Researcher: The surface this antibody Fv covers runs across the target's beta strands, over an aromatic loop and onto the neighbouring helices. The target is a DRBM domain of human double-stranded RNA-specific adenosine deaminase.

Target sequence: NPVGGLLEYARSHGFAAEFKLVDQSGPPHEPKFVYQAKVGGRWFPAVCAHSKKQGKQEAADAALRVLIG

Starting Fv: VH: EVQLLESGGGLVQPGGSLRLSCAASGFTFSSFEMSWVRQAPGKGLEWVSSISSNSRFIYYADSVKGRFTISRDNSKNTLYLQMNSLRAEDTAVYYCARFLMYEPLDLKNEPVWGQGTTVTVSS VL: QAVLTQPASLSASPGASASLTCTLRSGISSYVPIYYWYQQKPGSPPQYLLRYFSDSHKQQGSGVPSRFSGSKDASANAGILLISGLQSEDEADYYCMIDYLASTVFGGGTKLTVL

The predicted pose of the binder on its target:
Amino acid sequence: NPVGGLLEYARSHGFAAEFKLVDQSGPPHEPKFVYQAKVGGRWFPAVCAHSKKQGKQEAADAALRVLIG
Amino acid sequence: EVQLLESGGGLVQPGGSLRLSCAASGFTFSSFEMSWVRQAPGKGLEWVSSISSNSRFIYYADSVKGRFTISRDNSKNTLYLQMNSLRAEDTAVYYCARFLMYEPLDLKNEPVWGQGTTVTVSS
Amino acid sequence: QAVLTQPASLSASPGASASLTCTLRSGISSYVPIYYWYQQKPGSPPQYLLRYFSDSHKQQGSGVPSRFSGSKDASANAGILLISGLQSEDEADYYCMIDYLASTVFGGGTKLTVL
């Protein structure tokens, strides 16, 4: 549950965490969503996914890989 | 006008130490991540270290971990690089830089490089 | 870990176009990099040219001629710097850069010669 994990990390460190839809493209039946997480005022890696839910989960996972390893 | 000016380079023996400074002006220094990049003579650019605006996120290249320490003083608009246990392979021009880490939506700001300060590690 | 690979050299004639590639190898397939491009002439610091994330999120550096443009080749996992209408002053080293996880990664640079 990478979104939950990132929110817990942010809370424990006194950081705000948010997710941003940076780009959206593709036809309605094959959409592409690009998401980034912002934690403690810092943006983390952008990821591309086929749903908004998946995009947030993968953006959170990318941020956790930077933050925790 | 956004400016970055490095100082503190010089000639030092292997095993010695130097402290580099980078004076920033023309932007809100405390809002930006800052980086050090070096370039050995005749070689390409090599990232050395980065520090977030609030100093809570600090990262180093493997080649300098444990020997170099990046820091900043937001009240003085200054970035620092403390270099210890220097080796011949640390010989390079050291640049202070603002790279706008992962900021695709910030189209108002640009990456900025300083002029560089030269570090020579030689017996 | 991530590696950016650039050809070591490229030659082209004045007035022609040069396409400089920056190929990314990484272990994260969903990763969408921002490609930054810098020009460096002998004895000078690098100078920012442009960055490209997507057609809707890109930036030309201040004072950089419009004949410099950026793009991506998704099938090759590469950033591309296109220089059209080559002039003799375009002879320089060109570096690409991305942010990757906790670090910043530079390509090895391409020496562009204008013959």
């Amino acid at each position: 549950n990478p979104v939950g994990g990132l929110l817990e990390y942010a809370r424990s460190h006194g950081f705000a965490a948010e997710f941003k839809l940076v780009d959206q493209s593709g036809p309605p039946h094959e959409p592409k969503f690009v998401y980034q997480a912002k934690v403690g005022g810092r943006w983390f890696p952008a990821v591309c996914a086929h749903s908004k839910k998946q995009g947030k989960q993968e953006a959170a996972d990318a941020a956790l890989r930077v933050l925790i390893g | 006008e956004v400016q970055l000016l490095e100082s503190g380079g010089g000639l030092v023996q292997p095993g010695g130490s130097l402290r580099l400074s980078c004076a920033a002006s023309g932007f809100t220094f405390s809002s930006f991540e800052m980086s050090w990049v070096r370039q050995a003579p005749g070689k390409g650019l090599e990232w050395v270290s980065s520090i977030s605006s609030n100093s809570r996120f600090i990262y180093y290249a493997d080649s300098v971990k444990g020997r170099f320490t990046i820091s900043r003083d937001n009240s003085k608009n200054t970035l620092y690089l403390q270099m210890n246990s220097l080796r011949a392979e640390d010989t390079a021009v050291y640049y202070c830089a603002r790279f706008l880490m992962y900021e695709p939506l910030d189209l108002k700001n640009e990456p900025v490089w300083g002029q560089g300060t030269t570090v020579t590690v030689s017996s | 870990q991530a590696v950016l690979t650039q050809p070591a050299s490229l030659s082209a004639s004045p007035g022609a176009s040069a396409s400089l590639t920056c190929t990314l190898r990484s272990g994260i397939s969903s990763y969408v990099p921002i490609y930054y491009w810098y020009q460096q002439k002998p004895g000078s610091p690098p100078q920012y040219l442009l960055r490209y994330f997507s057609d809707s999120h890109k930036q030309q550096g201040s004072g950089v001629p419009s004949r410099f443009s950026g793009s991506k080749d998704a099938s090759a996992n590469a950033g591309i710097l296109l220089i059209s209408g080559l002039q003799s002053e375009d002879e320089a080293d060109y570096y690409c850069m991305i942010d990757y996880l906790a670090s910043t990664v530079f390509g090895g640079g391409t020496k562009l010669t204008v013959l």

Modeller: Every structure here is computed, and every binding outcome is inferred from those structures, not measured. H: and L: mark the binder's heavy and light chains, and target residues have no prefix. Numbering is sequential along each chain.

Researcher: The first trial is H:Glu103Asn, in CDR-H3. How does it fare?

Modeller: It is a far better predicted binder than the start. Both side chains rest against Trp43, so that contact does not explain the gain. The compact, neutral amide may let the Fv settle differently: H:Arg56 gains a hydrogen bond to the His13 backbone, L:Ser54 gains one to Asp23, and L:Val32 reaches Val34. The mutation stays, and each trial builds on and is compared with the best design so far.

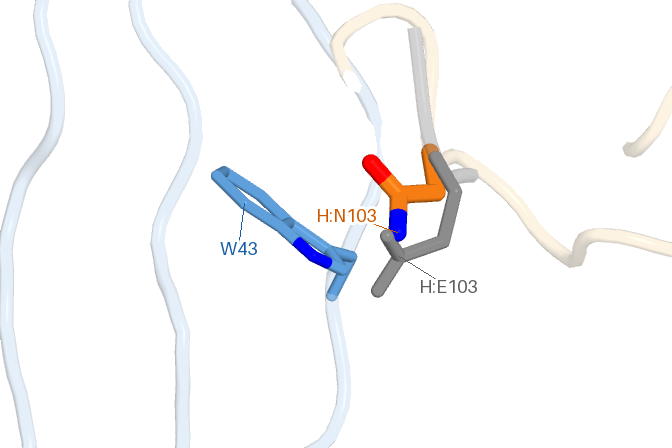
H:Glu103Asn beside Trp43, with the old side chain gray, the new one orange and target residues blue. Only one of the repeated predictions is pictured each time, with dashes for its possible hydrogen bonds; only those that persist from model to model count as bonds in the text.

Researcher: What about H:Tyr102Trp in CDR-H3 with L:Val32Ile in CDR-L1?

Modeller: The pair makes a poorer predicted binder. Tryptophan keeps tyrosine's contacts with Gln36, Trp43, Phe44 and Pro45, and isoleucine keeps the backbone hydrogen bond to Ala46. But packing on Ala46 goes, as do L:Ser30's bonds to Cys48 and Glu58. Extra bulk at either site may displace CDR-L1.

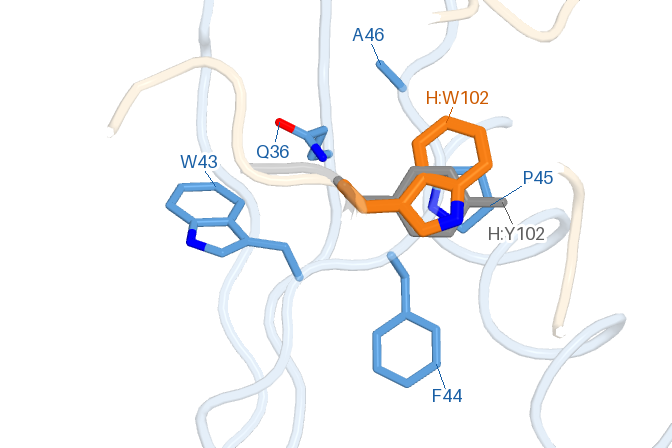
H:Tyr102Trp with Gln36, Trp43, Phe44 and Pro45.

Researcher: And H:Glu33Asp, in CDR-H1?

Modeller: Predicted binding is about the same. Either acid forms a salt bridge with Arg42, suggesting that charge matters more than reach here. Glutamate stays.

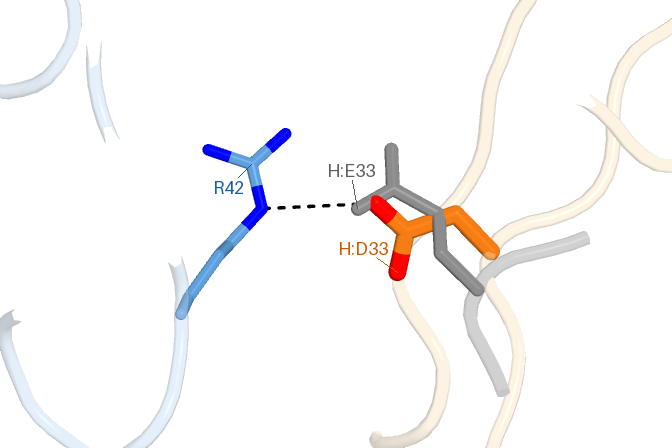
H:Glu33Asp beside Arg42.

Researcher: What does H:Phe57Asp do in CDR-H2?

Modeller: It gives a poorer predicted binder. The ring lies against Phe15, Arg42, Phe44 and Leu67, whereas aspartate keeps only Arg42, forming a salt bridge as H:Glu33 loses its own. That probably sacrifices a hydrophobic patch just to swap charge partners.

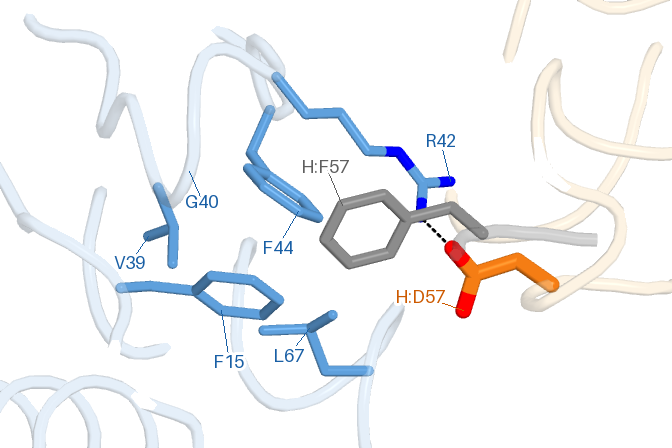
H:Phe57Asp among Phe15, Arg42, Phe44 and Leu67.

Researcher: How about H:Met101Arg with H:Asn103Glu, both in CDR-H3?

Modeller: This design is a poorer predicted binder. Methionine only grazes Arg42 and Trp43, while arginine puts a positive charge near Arg42, where repulsion is plausible. Glutamate still meets Trp43 but undoes the earlier gain, so arginine's share is unclear.

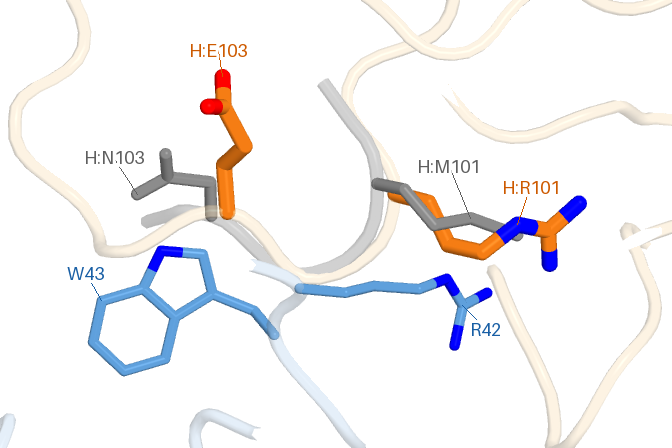
H:Met101Arg and H:Asn103Glu near Arg42 and Trp43.

Researcher: And H:Asn103Phe alone?

Modeller: A poorer predicted binder results. Phenylalanine also touches Trp43, but CDR-H2 rearranges: despite some new contacts, H:Phe57 leaves Phe15 and Arg42, and H:Arg56 loses its His13 bond. The larger side chain may shift the heavy chain's seating.

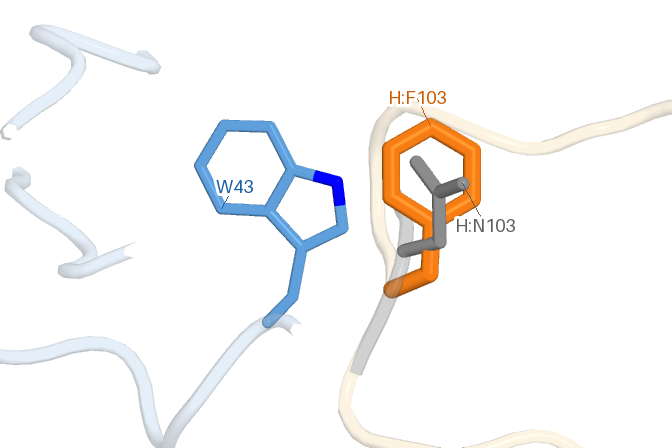
H:Asn103Phe next to Trp43.

Researcher: What comes of H:Tyr102Ile with L:Ile28Trp, in CDR-L1?

Modeller: Together they make a poorer predicted binder. Tryptophan trades Arg65 for Pro45, Val47 and Ala62. H:Ile102 touches Gln36 but loses the backbone hydrogen bond there and the packing across Trp43, Phe44 and Pro45. Removing that ring may be the cost, though neither mutation is isolated.

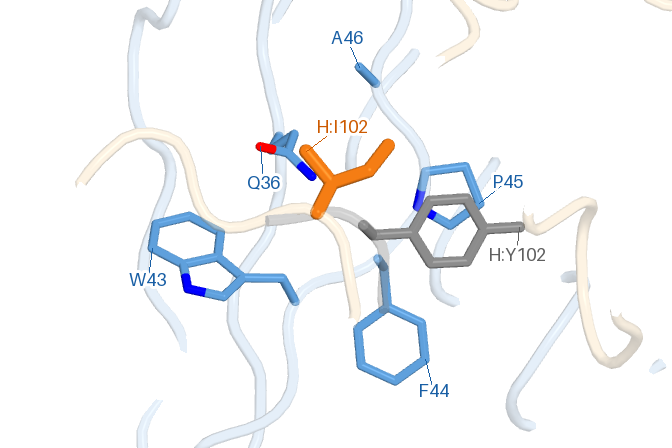
H:Tyr102Ile with Gln36, Trp43, Phe44 and Pro45.

Researcher: Next is H:Arg56Thr in CDR-H2 with L:Phe53Leu in CDR-L2.

Modeller: That is a far poorer predicted binder. Threonine keeps Phe15 but loses arginine's bond to the His13 backbone. L:Phe53 covers Val22, Val34 and Ala46, while leucine only brushes Val22. H:Tyr102 also slips off Phe44 and Pro45, so both chains appear disturbed.

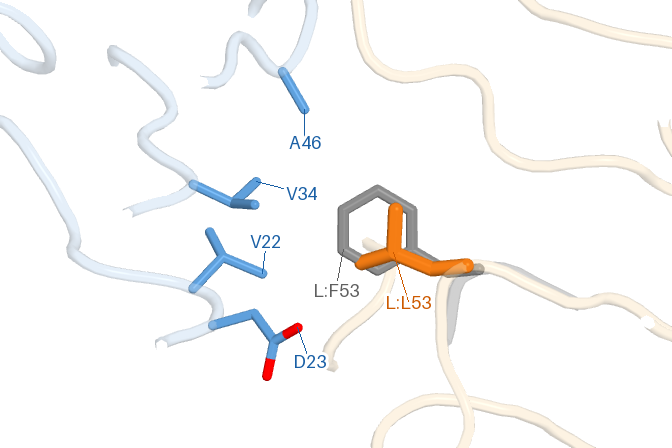
L:Phe53Leu facing Val22, Val34 and Ala46.

Researcher: Suppose L:Phe53Leu comes with L:Ser30Gly, in CDR-L1?

Modeller: The result is a poorer predicted binder. Glycine preserves the backbone pairing with Cys48 but has no hydroxyl for Glu58. Leucine again largely vacates the hydrophobic patch, and the H:Glu33 salt bridge is lost. Either mutation could contribute.

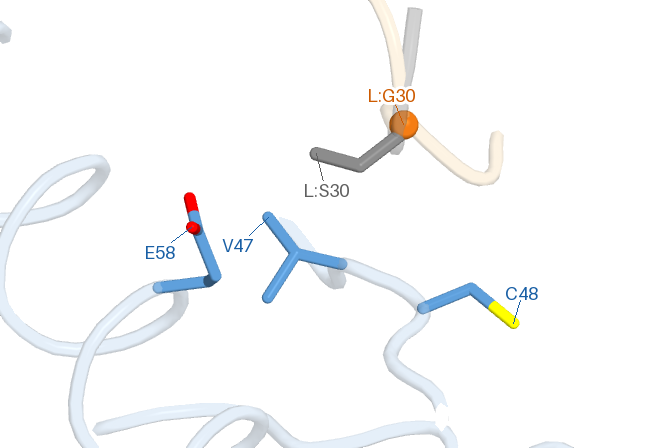
L:Ser30Gly with Val47, Cys48 and Glu58.

Researcher: And H:Arg56Trp with L:Phe53Ile?

Modeller: They yield a far poorer predicted binder. Tryptophan lies on Phe15 and Gly40 without the His13 bond, and isoleucine finds no lasting contact. These paired trials suggest that branched aliphatic side chains cannot cover the surface under L:Phe53's flat ring.

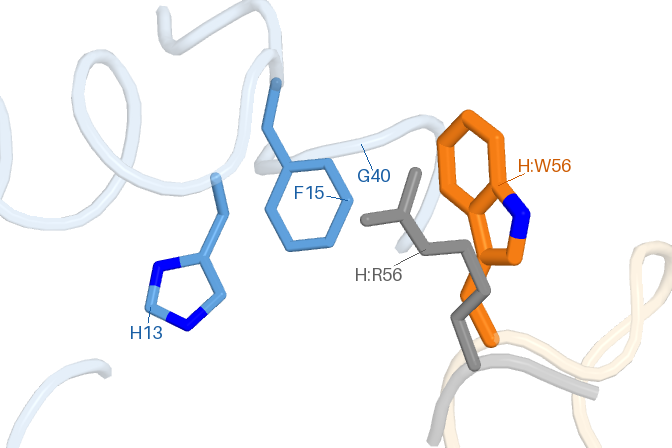
H:Arg56Trp near His13, Phe15 and Gly40.

Researcher: What about H:Tyr102Phe, H:Asn103Phe and, in CDR-L3, L:Ala102Ser?

Modeller: The combination is a poorer predicted binder. H:Phe102 retains tyrosine's contacts and adds Arg42, while L:Ser102, like alanine, hardly reaches Val66. H:Phe103 only skims Gln36 and Trp43. Since it is unfavorable alone, it is the likeliest cause.

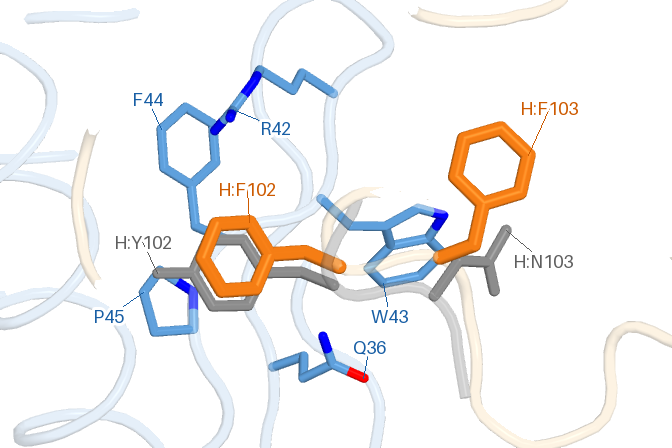
H:Tyr102Phe and H:Asn103Phe with Gln36, Arg42, Trp43, Phe44 and Pro45.

Researcher: How does H:Asn103Phe fare with L:Ile28Tyr?

Modeller: It is again a poorer predicted binder. Tyrosine keeps Arg65, adds packing on Ala62 and hydrogen-bonds to the Glu58 and Ala62 backbones. Phenylalanine meets Lys20 and Trp43, but H:Arg56's His13 bond disappears. The added helix contacts apparently do not offset replacing asparagine.

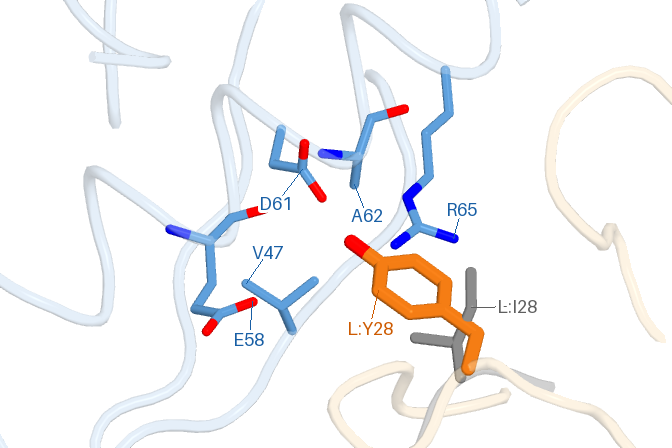
L:Ile28Tyr beside Glu58, Ala62 and Arg65.

Researcher: What does H:Asn103Ile do by itself?

Modeller: It makes a far poorer predicted binder. The residue moves from Trp43 to Val22 and Gln36, forming a backbone bond to Gln36 as H:Tyr102 loses its own, along with its Phe44 contact. A hydrophobic, beta-branched side chain may pull the loop out of register.

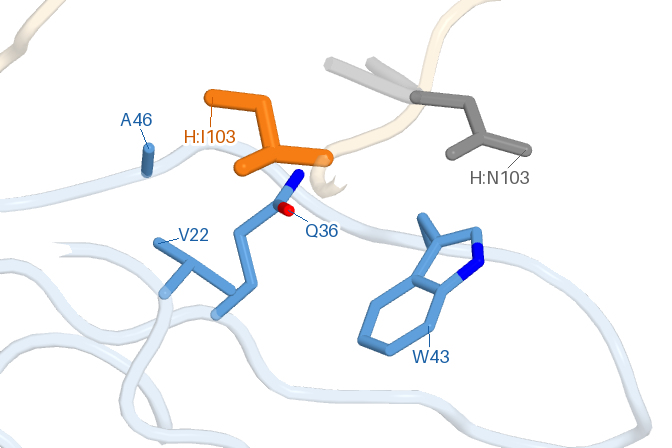
H:Asn103Ile among Val22, Gln36 and Trp43.

Researcher: And H:Asn103Glu with L:His57Tyr, in CDR-L2?

Modeller: That pairing is a far poorer predicted binder. Where histidine only grazes Val22 and Asp23, tyrosine packs against both and bonds to the Val22 backbone. Glutamate, however, scarcely meets Trp43, and the first trial points to this reversal as the probable cost.

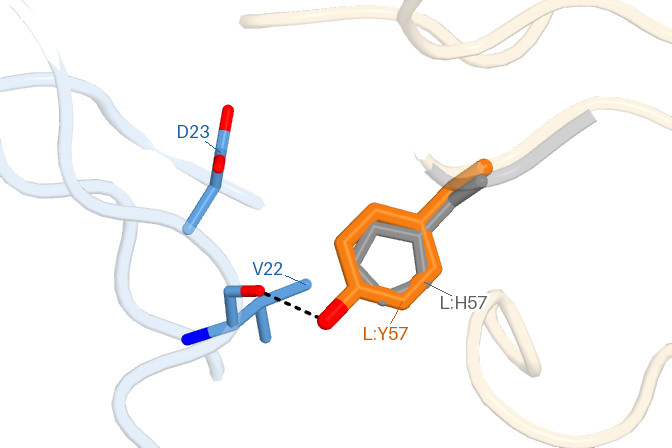
L:His57Tyr beside Val22 and Asp23.

Researcher: What happens with H:Asn103Ser and H:Leu105Gly in CDR-H3, plus L:Tyr31Leu in CDR-L1?

Modeller: The design is a far poorer predicted binder. Beforehand, H:Asn103 touches Trp43, H:Leu105 touches Val22 and Trp43, and L:Tyr31 touches Pro45. Afterwards the Fv cannot be placed reliably, so there are no trustworthy new contacts to explain the result.

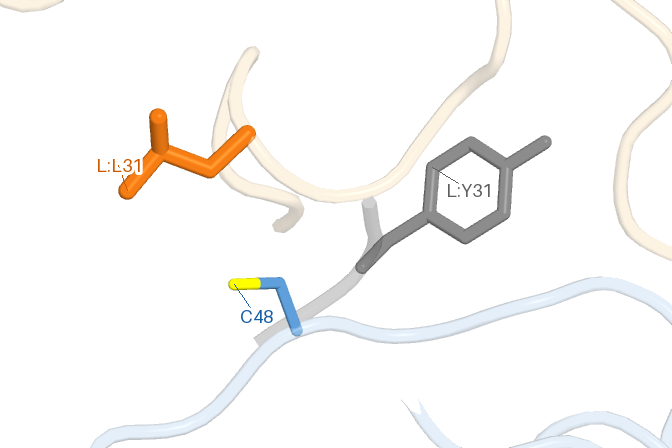
L:Tyr31Leu near Cys48, with the old binder laid onto the new pose.

Researcher: How about L:Ile28Gln with L:Ser56Lys, in CDR-L2?

Modeller: This is a slightly better predicted binder. Glutamine replaces packing on Arg65 with a hydrogen bond. Serine hardly reaches Asp23, whereas the longer, positive lysine forms a salt bridge with it and bonds to the Gln24 backbone. L:Ser54 loses its Asp23 bond and L:Leu101 leaves Arg65, perhaps limiting the gain. Both mutations join the best design so far.

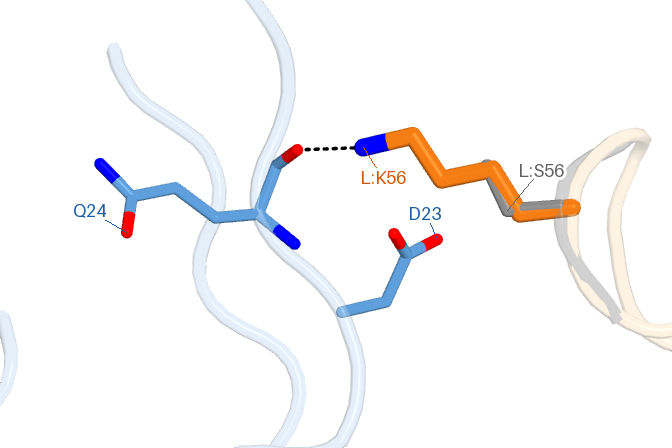
L:Ser56Lys with Asp23 and Gln24.

Researcher: What follows from L:Ser30Tyr with L:Lys56His?

Modeller: They give a poorer predicted binder. Tyrosine keeps the Cys48 backbone pairing and trades serine's Glu58 bond for packing on Val47 and Glu58 and bonds to Asp61 and Arg65. Histidine, shorter and mostly neutral, loses lysine's salt bridge and Gln24 bond, which may outweigh those additions.

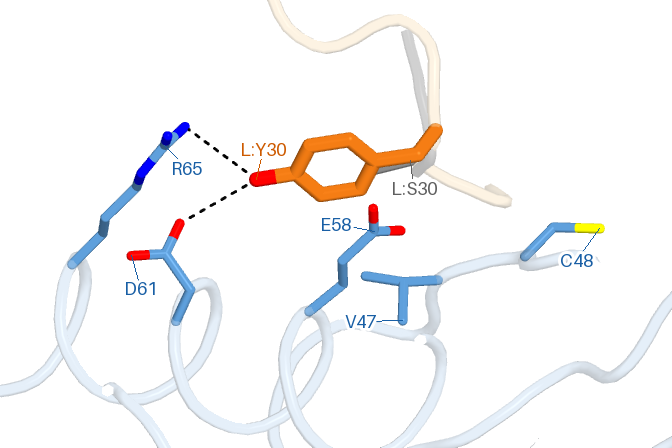
L:Ser30Tyr among Val47, Cys48, Glu58, Asp61 and Arg65.

Researcher: And L:Gln28Trp, L:Tyr31Ile and L:His57Val together?

Modeller: They make a better predicted binder, and all are carried forward. Tryptophan exchanges the Arg65 hydrogen bond for packing on Ala62 and Arg65. Isoleucine keeps Pro45 but gives up Val47 and Ala62, and valine has no steady contact where histidine grazes Val22. L:Lys56 also loses its salt bridge. A broad ring against the helix may compensate, though this trial cannot assign credit.

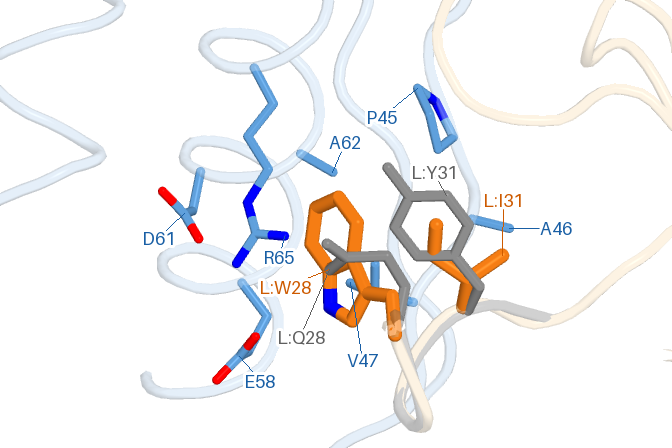
L:Tyr31Ile and L:Gln28Trp with Pro45, Val47, Ala62 and Arg65.

Researcher: What does L:Trp28Ile do?

Modeller: It leaves a poorer predicted binder. Isoleucine holds Arg65 but misses Ala62, and the returning L:Lys56 salt bridge does not make up the difference. This isolates tryptophan's advantage over isoleucine here, probably because its ring spans both helix residues.

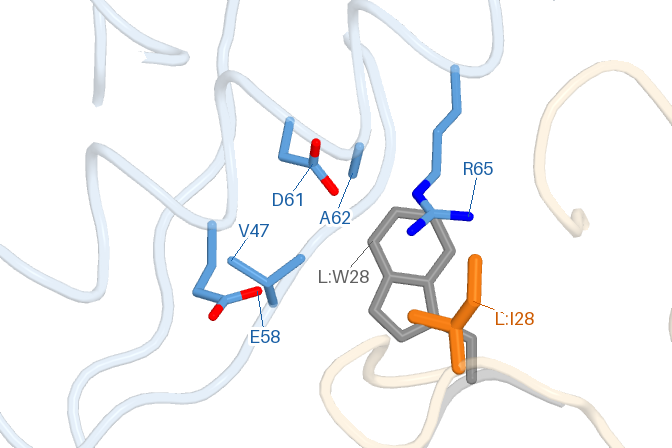
L:Trp28Ile beside Ala62 and Arg65.

Researcher: Which design is best overall?

Modeller: The one carrying H:Glu103Asn, L:Ile28Trp, L:Tyr31Ile, L:Ser56Lys and L:His57Val. It is a far better predicted binder than the start, with a confidently modelled interface.

Its sequence: VH: EVQLLESGGGLVQPGGSLRLSCAASGFTFSSFEMSWVRQAPGKGLEWVSSISSNSRFIYYADSVKGRFTISRDNSKNTLYLQMNSLRAEDTAVYYCARFLMYNPLDLKNEPVWGQGTTVTVSS VL: QAVLTQPASLSASPGASASLTCTLRSGWSSIVPIYYWYQQKPGSPPQYLLRYFSDKVKQQGSGVPSRFSGSKDASANAGILLISGLQSEDEADYYCMIDYLASTVFGGGTKLTVL

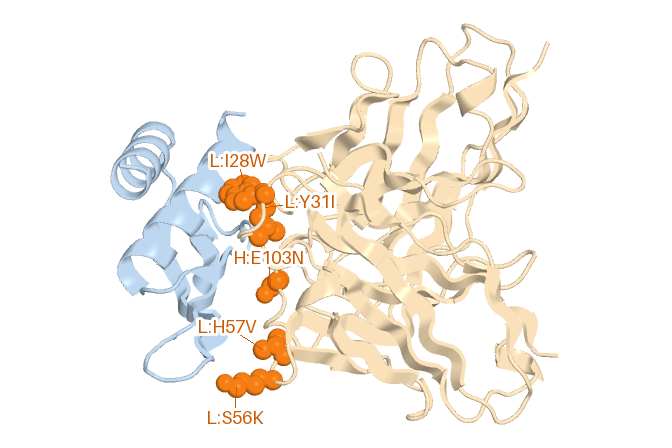
The whole final complex, with the target pale blue, the binder pale orange and side chains that differ from the start as orange spheres.

Researcher: So what does this target want from a binder?

Modeller: The predictions favor aromatic rings on its hydrophobic patches: H:Phe57 against Phe15, Phe44 and Leu67, and L:Trp28 across Ala62 and Arg65. Combined mutations suggest the same for H:Tyr102 over Trp43 to Pro45, and L:Phe53 over Val22, Val34 and Ala46.

Around those rings, they favor asparagine at H:103 beside Trp43 and accept either acid at H:33 for Arg42. The best model also keeps H:Arg56 and L:Lys56 reaching the target's backbone, and L:Ser30 and L:Val32 pairing with Cys48 and Ala46, though no single mutation tests these.

They disfavor glutamate, phenylalanine or isoleucine at H:103 and aspartate at H:57, and less certainly an aliphatic residue at L:53 or H:102, or a positive charge at H:101. Above all, they disfavor new local contacts that come at the cost of established ones elsewhere in the interface.